# Substitutions in a minibinder against a Thoeris anti-defense 2-like protein

The target was a Thoeris anti-defense 2-like domain-containing protein from Lactococcus.

Target sequence: MNIIEATKKAVDENKAIYRKSLPHIKFVPTNSKNAAFIAFSDDNDRSAGRMWNPMAKDILSNDWEVLN

Starting minibinder sequence: DLKQEIKDLIAESMKTDSLRIYRAIALHILRLAHAYYPGDKEIKKLKNQGKAVLKNAKSAKEAKKGMRKVHEAILKEIDNN

The predicted pose of the binder on its target:
């Protein structure tokens, strides 16, 4: 699923998204300009609550999934 | 306006039943408040208090209960800046 499709579904369901190729980090979509997408990790809280700074390859990827 | 953005993020955080999603949003709120007022000792204290609440919570419901007073105090302290 591309990032647009994944983001729409996650917003509708109050869920997070992740890339299959980077499964340990998740992103919470928000409409806040000072939050945008909020990152969190499976294995530590150090990255939790940081605003995501995507690379272009992340935006263009088709391996996005909604976290269940 | 920072106060309004924090209110909106708090409201957004209440929509999830996931402890991990709630914790991510709540940690961001604490960091956002501290980043805007880095010299405010009360905001720093509230950030540390909020982190402890989130670390110890076993569910989203428990985390939401523990964070209610932290969020109220942050919004009140922002009015002093």
């Amino acid at each position: 699923m591309n990032i647009i499709e994944a983001t729409k579904k996650a917003v509708d369901e109050n869920k997070a998204i992740y890339r299959k190729s980077l499964p340990h980090i998740k992103f919470v979509p928000t409409n806040s300009k000072n939050a945008a997408f909020i990152a969190f990790s499976d294995d530590n809280d150090r990255s939790a609550g940081r605003m995501w700074n995507p690379m272009a390859k992340d935006i263009l990827s088709n391996d996005w999934e909604v976290l269940n | 306006d920072l106060k309004q953005e924090i209110k909106d993020l708090i409201a957004e955080s209440m929509k999830t039943d996931s402890l991990r999603i709630y914790r991510a949003i709540a940690l961001h709120i604490l960091r956002l408040a501290h980043a805007y007022y880095p010299g405010d000792k009360e905001i720093k204290k509230l950030k540390n208090q909020g982190k402890a609440v989130l670390k110890n919570a076993k569910s989203a419901k428990e985390a939401k209960k523990g964070m209610r007073k932290v969020h109220e105090a942050i919004l009140k302290e922002i009015d002093n800046n």

All structures and effects on binding described here came from computation, not experiment.

## Helix 1 and the start of helix 2

The first mutant was E5D/I21V. In binder helix 1, Glu5 had hydrogen-bonded to target Ser32 and Asn34, while in helix 2, Ile21 had lain against target Lys15, Ala16, Val28 and Phe40. The mutant ranked higher than the starting design and became the running best. Asp5 kept both hydrogen-bond partners, and Val21 retained only Lys15 and Val28. Binder Leu9 now reached target Ala35, and binder Thr16 bonded to the backbone of target Asn14. Shorter side chains may have let the binder settle closer, although neither substitution was isolated here.

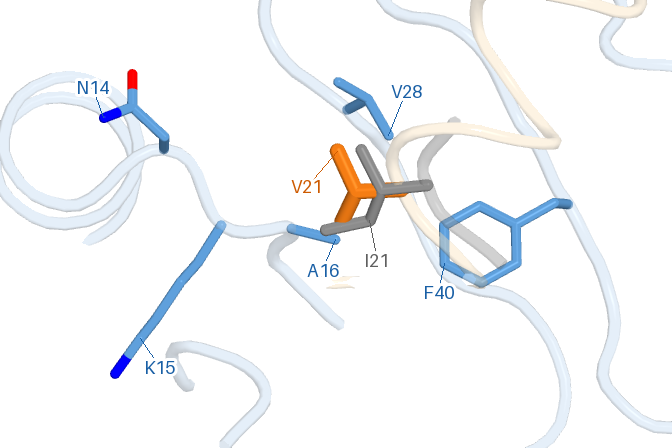
I21V, with the old side chain in gray, the new one in orange, and target residues including Lys15, Val28 and Phe40 in blue. Each close-up shows one of several predicted models, with close polar atoms joined by dashes; the text goes by what most predictions agree on, which may be fewer bonds.

V21A/R31F shortened the valine touching target Lys15 and Val28 and replaced an arginine that rested against the like-charged target Arg50. The pair was predicted to weaken binding greatly and was discarded. No reliable bound arrangement emerged, so the loss could not be traced to either substitution.

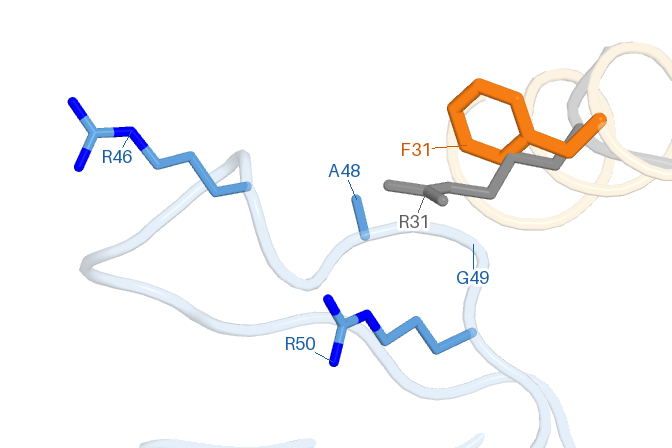
R31F beside target Arg46, Ala48, Gly49 and Arg50.

T16S/A24W altered binder Thr16, the loop residue bonded to the backbone of target Asn14, and binder Ala24, which faced target Phe40. This mutant ranked far lower than the running best. Its placement on the target was uncertain. Crowding by the bulky tryptophan was a plausible cause, but the serine could also have contributed.

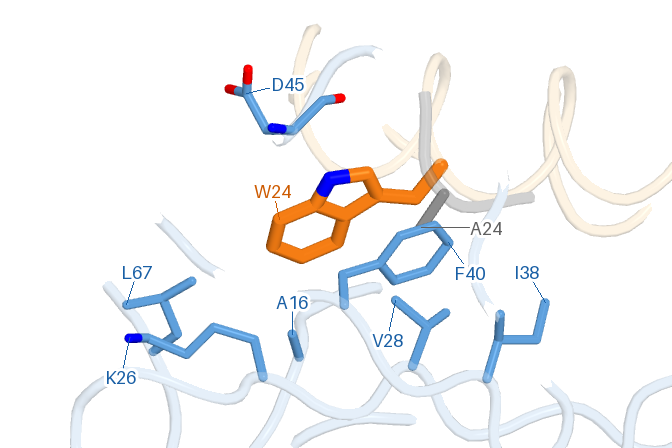
A24W among target residues including Val28, Ile38 and Phe40.

A24L changed only the alanine against target Phe40. It was predicted to destabilize the complex severely, and no dependable binding mode was found. Leucine suits both helices and nonpolar surfaces, so the likely problem was its size, in a space that may have fitted little more than a methyl group.

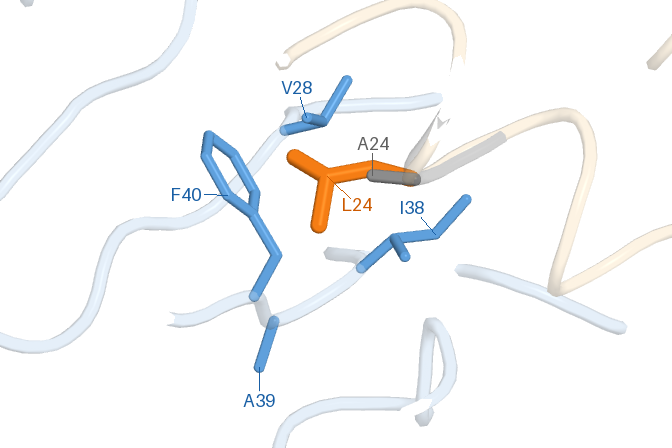
A24L laid onto the earlier design's pose, with target Val28, Ile38, Ala39 and Phe40.

## Helix 2 across the target strands

H28M replaced a histidine midway along binder helix 2 that had hydrogen-bonded to the backbone of target Asn34 and Gly49 and touched Ala35, Ile38 and Gly49. The substitution was predicted to strengthen binding and was carried forward. Met28 gave up those bonds, kept Ala35 and Ile38, and reached target Arg50 and Met51. Binder Asp5 also settled against target Ser32, and binder Arg31 bonded to the backbone of target Gly49. A flexible, nonpolar chain probably fitted the patch around Ile38 and Met51 better than a polar ring.

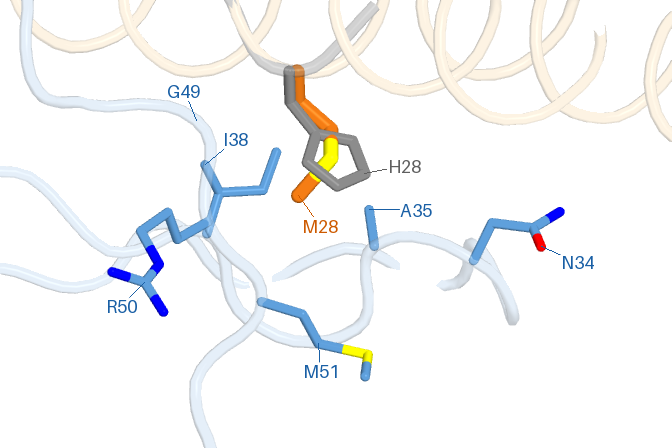
H28M with target Asn34, Ala35, Ile38, Gly49, Arg50 and Met51.

M28F put an aromatic ring where the methionine had met target Ala35, Ile38, Arg50 and Met51. It ranked about level with the running best, which kept Met28. Phe28 added target Asn34 and Gly49 but missed Met51, while binder Leu9 lost target Ala35 and binder Arg31 lost its backbone bond. These gains and losses may have cancelled.

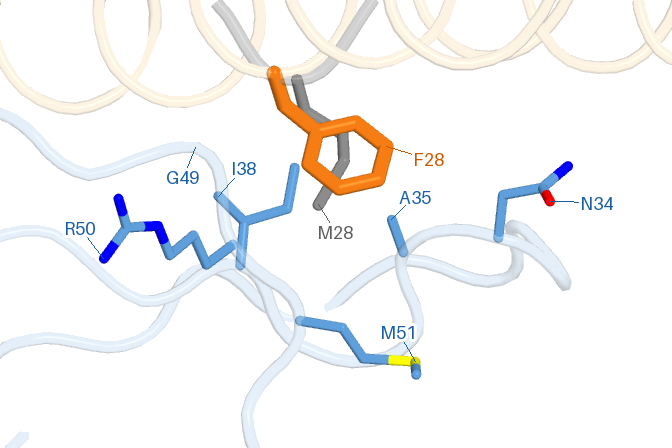
M28F near target residues including Ala35, Ile38 and Met51.

V21W enlarged the binder residue lying against target Lys15 and Val28. The mutant was expected to be a much weaker binder. It could not be placed with confidence, and the simplest inference was that an indole ring was too large for the site.

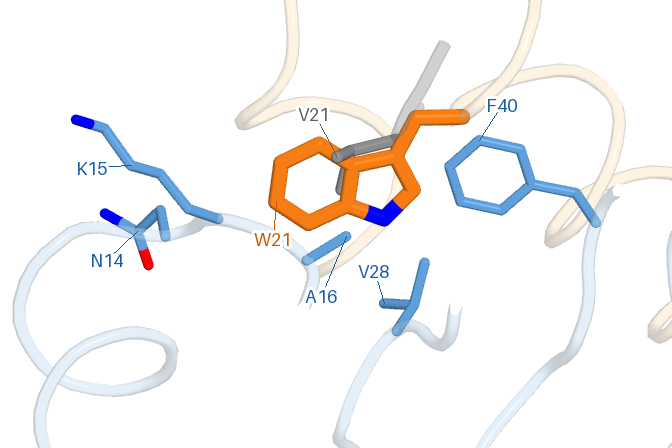
V21W with target Asn14, Lys15, Ala16, Val28 and Phe40.

A24L then recurred in the Met28 background, where the alanine still touched target Phe40. It ranked far lower and again lacked a credible bound structure. The change one helical turn away had apparently made no room for leucine.

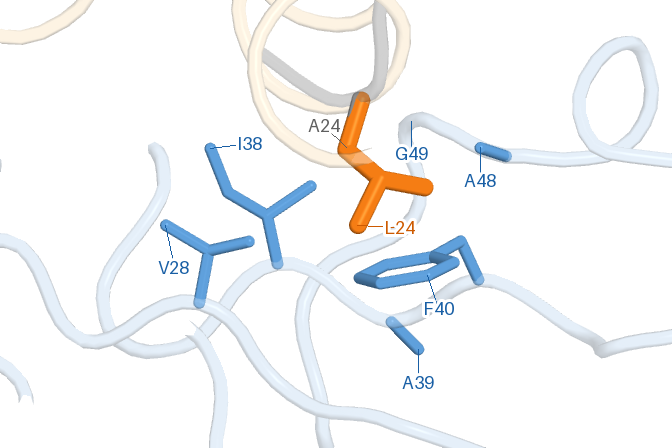
A24L superimposed on the earlier design's pose, near target residues including Val28, Ile38 and Phe40.

## The target's Ser32 loop and Ala48 region

D5S removed the binder carboxylate that had hydrogen-bonded to target Ser32 and Asn34, including the Asn34 backbone. It was predicted to destabilize the complex greatly. Ser5 still bonded to Asn34, but no longer engaged its backbone or Ser32. A short, neutral hydroxyl probably could not bridge this loop as the carboxylates of aspartate and glutamate had.

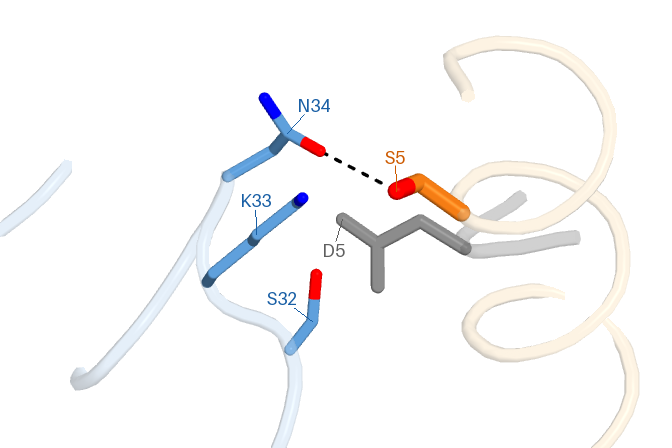
D5S facing target Ser32, Lys33 and Asn34.

M28Y/R31N replaced the methionine contacting target Ala35, Ile38, Arg50 and Met51, together with the arginine bonded to the backbone of target Gly49. The combination was predicted to weaken binding. Tyr28 bonded to the backbone of target Asn34 but missed Met51, Asn31 only grazed target Ala48 and Gly49, and binder Arg20 came away from target Phe40. Poorer packing may have outweighed the new bond, though the share of each substitution remained unknown.

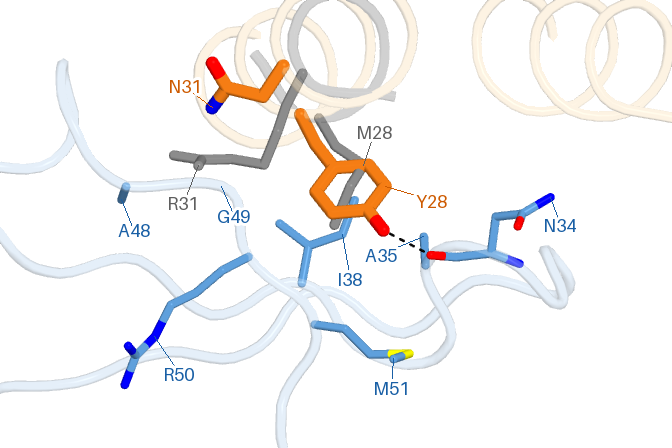
M28Y/R31N with target residues including Asn34, Ile38, Gly49 and Met51.

L27Y exchanged a helix 2 leucine whose only partner was target Ala48. Predicted binding was essentially unchanged, and the leucine stayed. Tyr27 kept Ala48 and extended to target Asp45, but a ring resting against a charged residue presumably added little.

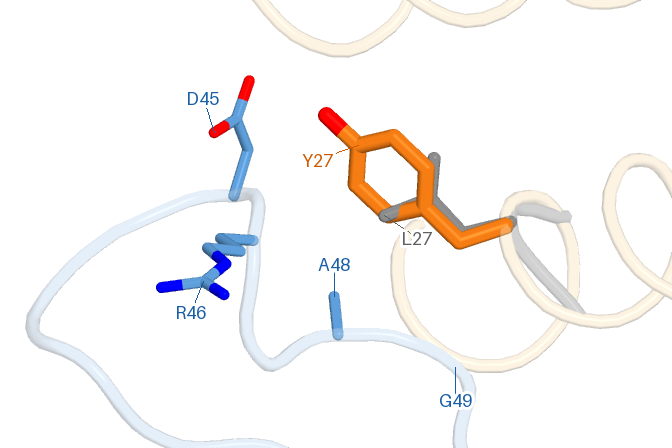
L27Y beside target Asp45, Arg46, Ala48 and Gly49.

## Helix 1 opposite target Pro29 and Thr30

E12Q converted binder Glu12, which had made no persistent contact with the target, to its amide. The substitution was predicted to stabilize the complex, and this mutant became the running best. Gln12 hydrogen-bonded to the backbone of target Pro29 and lay against target Thr30. A proline backbone offers only a carbonyl acceptor, so the gain probably arose because glutamine can donate a hydrogen bond and charged glutamate cannot.

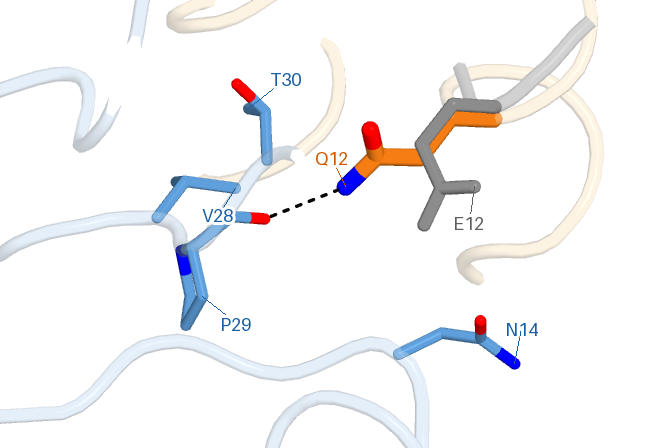
E12Q with target Asn14, Val28, Pro29 and Thr30.

Q12S shortened the side chain that now reached target Pro29 and Thr30. The mutant ranked lower, so Gln12 was retained. Ser12 made no lasting contact, which suggested that a donor here also needed enough length to cross the gap.

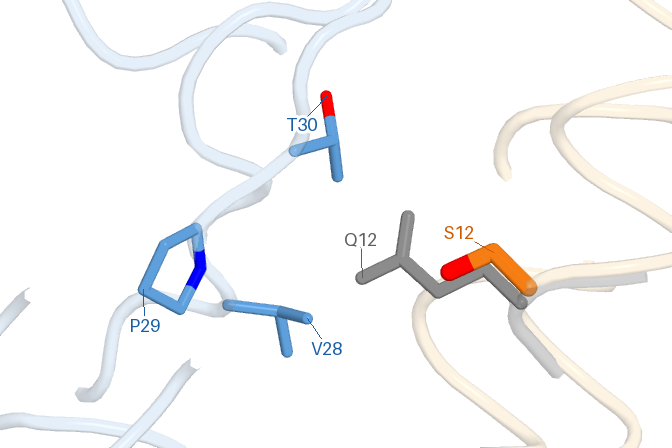
Q12S opposite target Val28, Pro29 and Thr30.

## Helix 3 and the later turns of helix 2

I43M altered a residue in binder helix 3 that had no regular partner on the target. The ranking hardly moved, and the substitution was not kept. Met43 likewise stayed out of the interface, consistent with the neutral result.

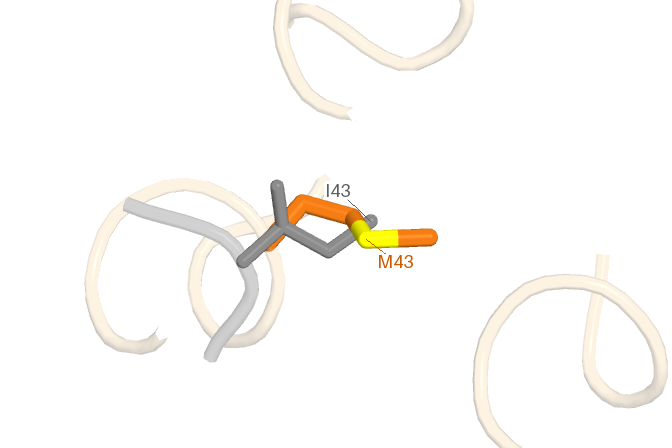
I43M, with no target residue near enough to be drawn.

R31Y replaced binder Arg31, which in the current running best lay against target Arg50. The mutant was expected to bind about equally well, and the arginine remained. Tyr31 held no consistent contact. Relief of charge repulsion may have offset the lost packing, or the position may simply have contributed little.

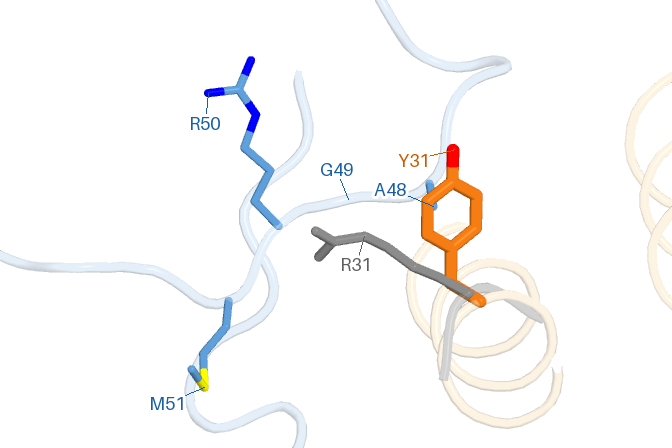
R31Y near target Ala48, Gly49, Arg50 and Met51.

## The target's Ser32 loop and Val28 patch

L9Y changed the helix 1 leucine nestled against target Thr30, Ser32 and Ala35. It was predicted to weaken binding sharply. Tyr9 hydrogen-bonded to Ser32 and the Ala35 backbone and reached target Asn34 and Ile38. However, binder Asp5 lost its hold on Ser32, and binder Thr16 no longer rested against target Asn14. The tyrosine seemed to make its contacts at the expense of more valuable ones.

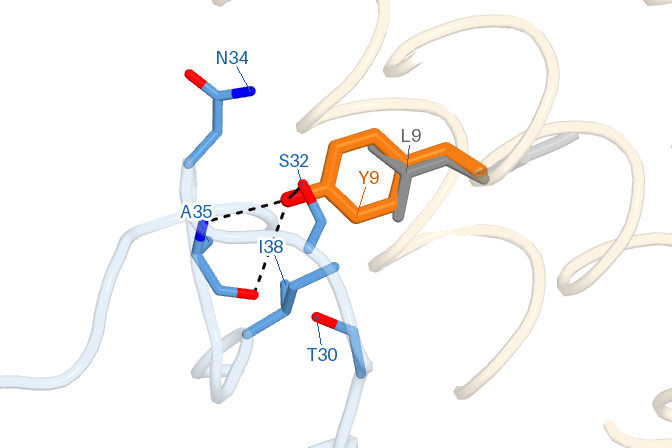
L9Y among target Thr30, Ser32, Asn34, Ala35 and Ile38.

V21W/I25L altered binder Val21, which touched target Lys15 and Val28, and binder Ile25, which touched target Val28 and Ile38. The mutant ranked far lower. Trp21 spread over target Lys15, Ala16, Phe40 and Leu67, and Leu25 kept only Ile38, so neither covered Val28. Binder Thr16 lost target Asn14, while binder Arg20 moved away from target Lys26 and against Asp42. Because V21W alone had fared similarly, displacement by the tryptophan was a plausible explanation, and the effect of I25L stayed unresolved.

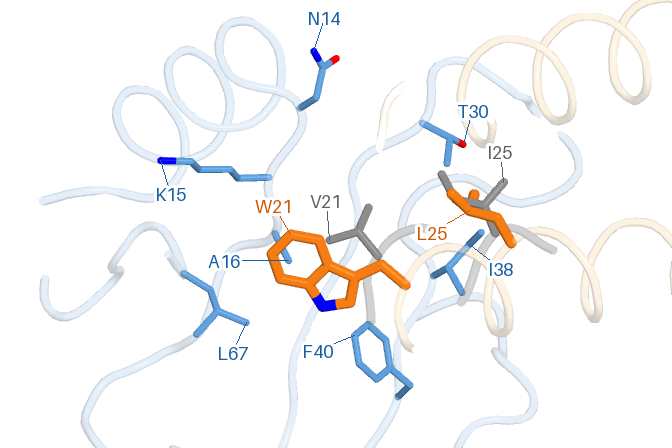
V21W/I25L with target residues including Lys15, Ile38, Phe40 and Leu67.

D5E restored the original glutamate in place of the aspartate bonded to target Ser32 and Asn34. The predicted stability of the complex was about the same, and Asp5 was kept. Glu5 preserved the hydrogen bonds and leaned on target Lys33 and Asn34, so the carboxylate appeared to matter more than chain length. The result also pointed to I21V as the source of the first mutant's gain, although the background had since changed.

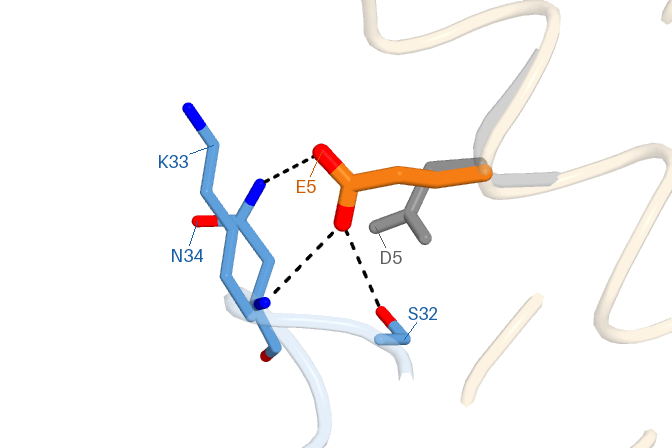
D5E alongside target Ser32, Lys33 and Asn34.

## The interface as a whole

The best design overall carried E5D/E12Q/I21V/H28M. It ranked far higher than the starting design, and its interface was predicted with confidence.

Final sequence: DLKQDIKDLIAQSMKTDSLRVYRAIALMILRLAHAYYPGDKEIKKLKNQGKAVLKNAKSAKEAKKGMRKVHEAILKEIDNN

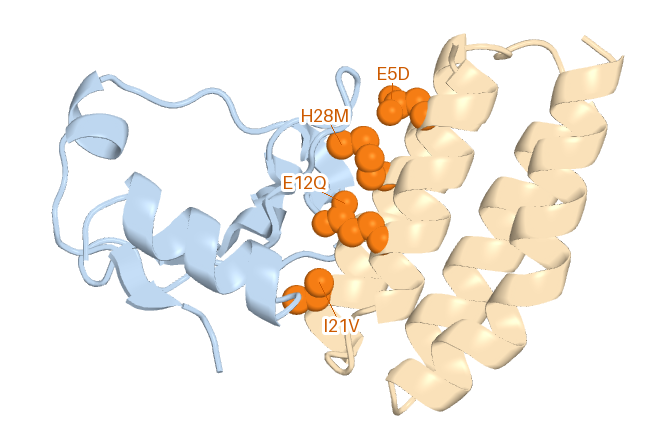
The final complex, with the target in pale blue, the binder in pale orange, and side chains that differ from the start as orange spheres.

On binder helix 1, the predictions favored a carboxylate at position 5 to bridge target Ser32 and Asn34, leucine over tyrosine at position 9, and glutamine at position 12 as a donor long enough to reach the backbone of target Pro29. On helix 2, they favored nonpolar side chains sized to the target strands: valine at position 21 against Val28, alanine at position 24 against Phe40, and methionine or phenylalanine at position 28 against Ala35 and Ile38. Binder positions 27, 31 and 43 each tolerated a substitution without gain.

The modelled interface also included binder Lys15 and Thr16 at target Asn14, binder Ile25 on target Val28 and Ile38, binder Leu32 and Tyr36 at target Asn34, and a salt bridge from binder Arg20 to target Asp42, but none of these residues was varied alone. The predictions argued against bulky replacements at binder positions 9, 21 and 24, even where they added contacts, and against serine at positions 5 and 12, where longer polar side chains reached the target backbone.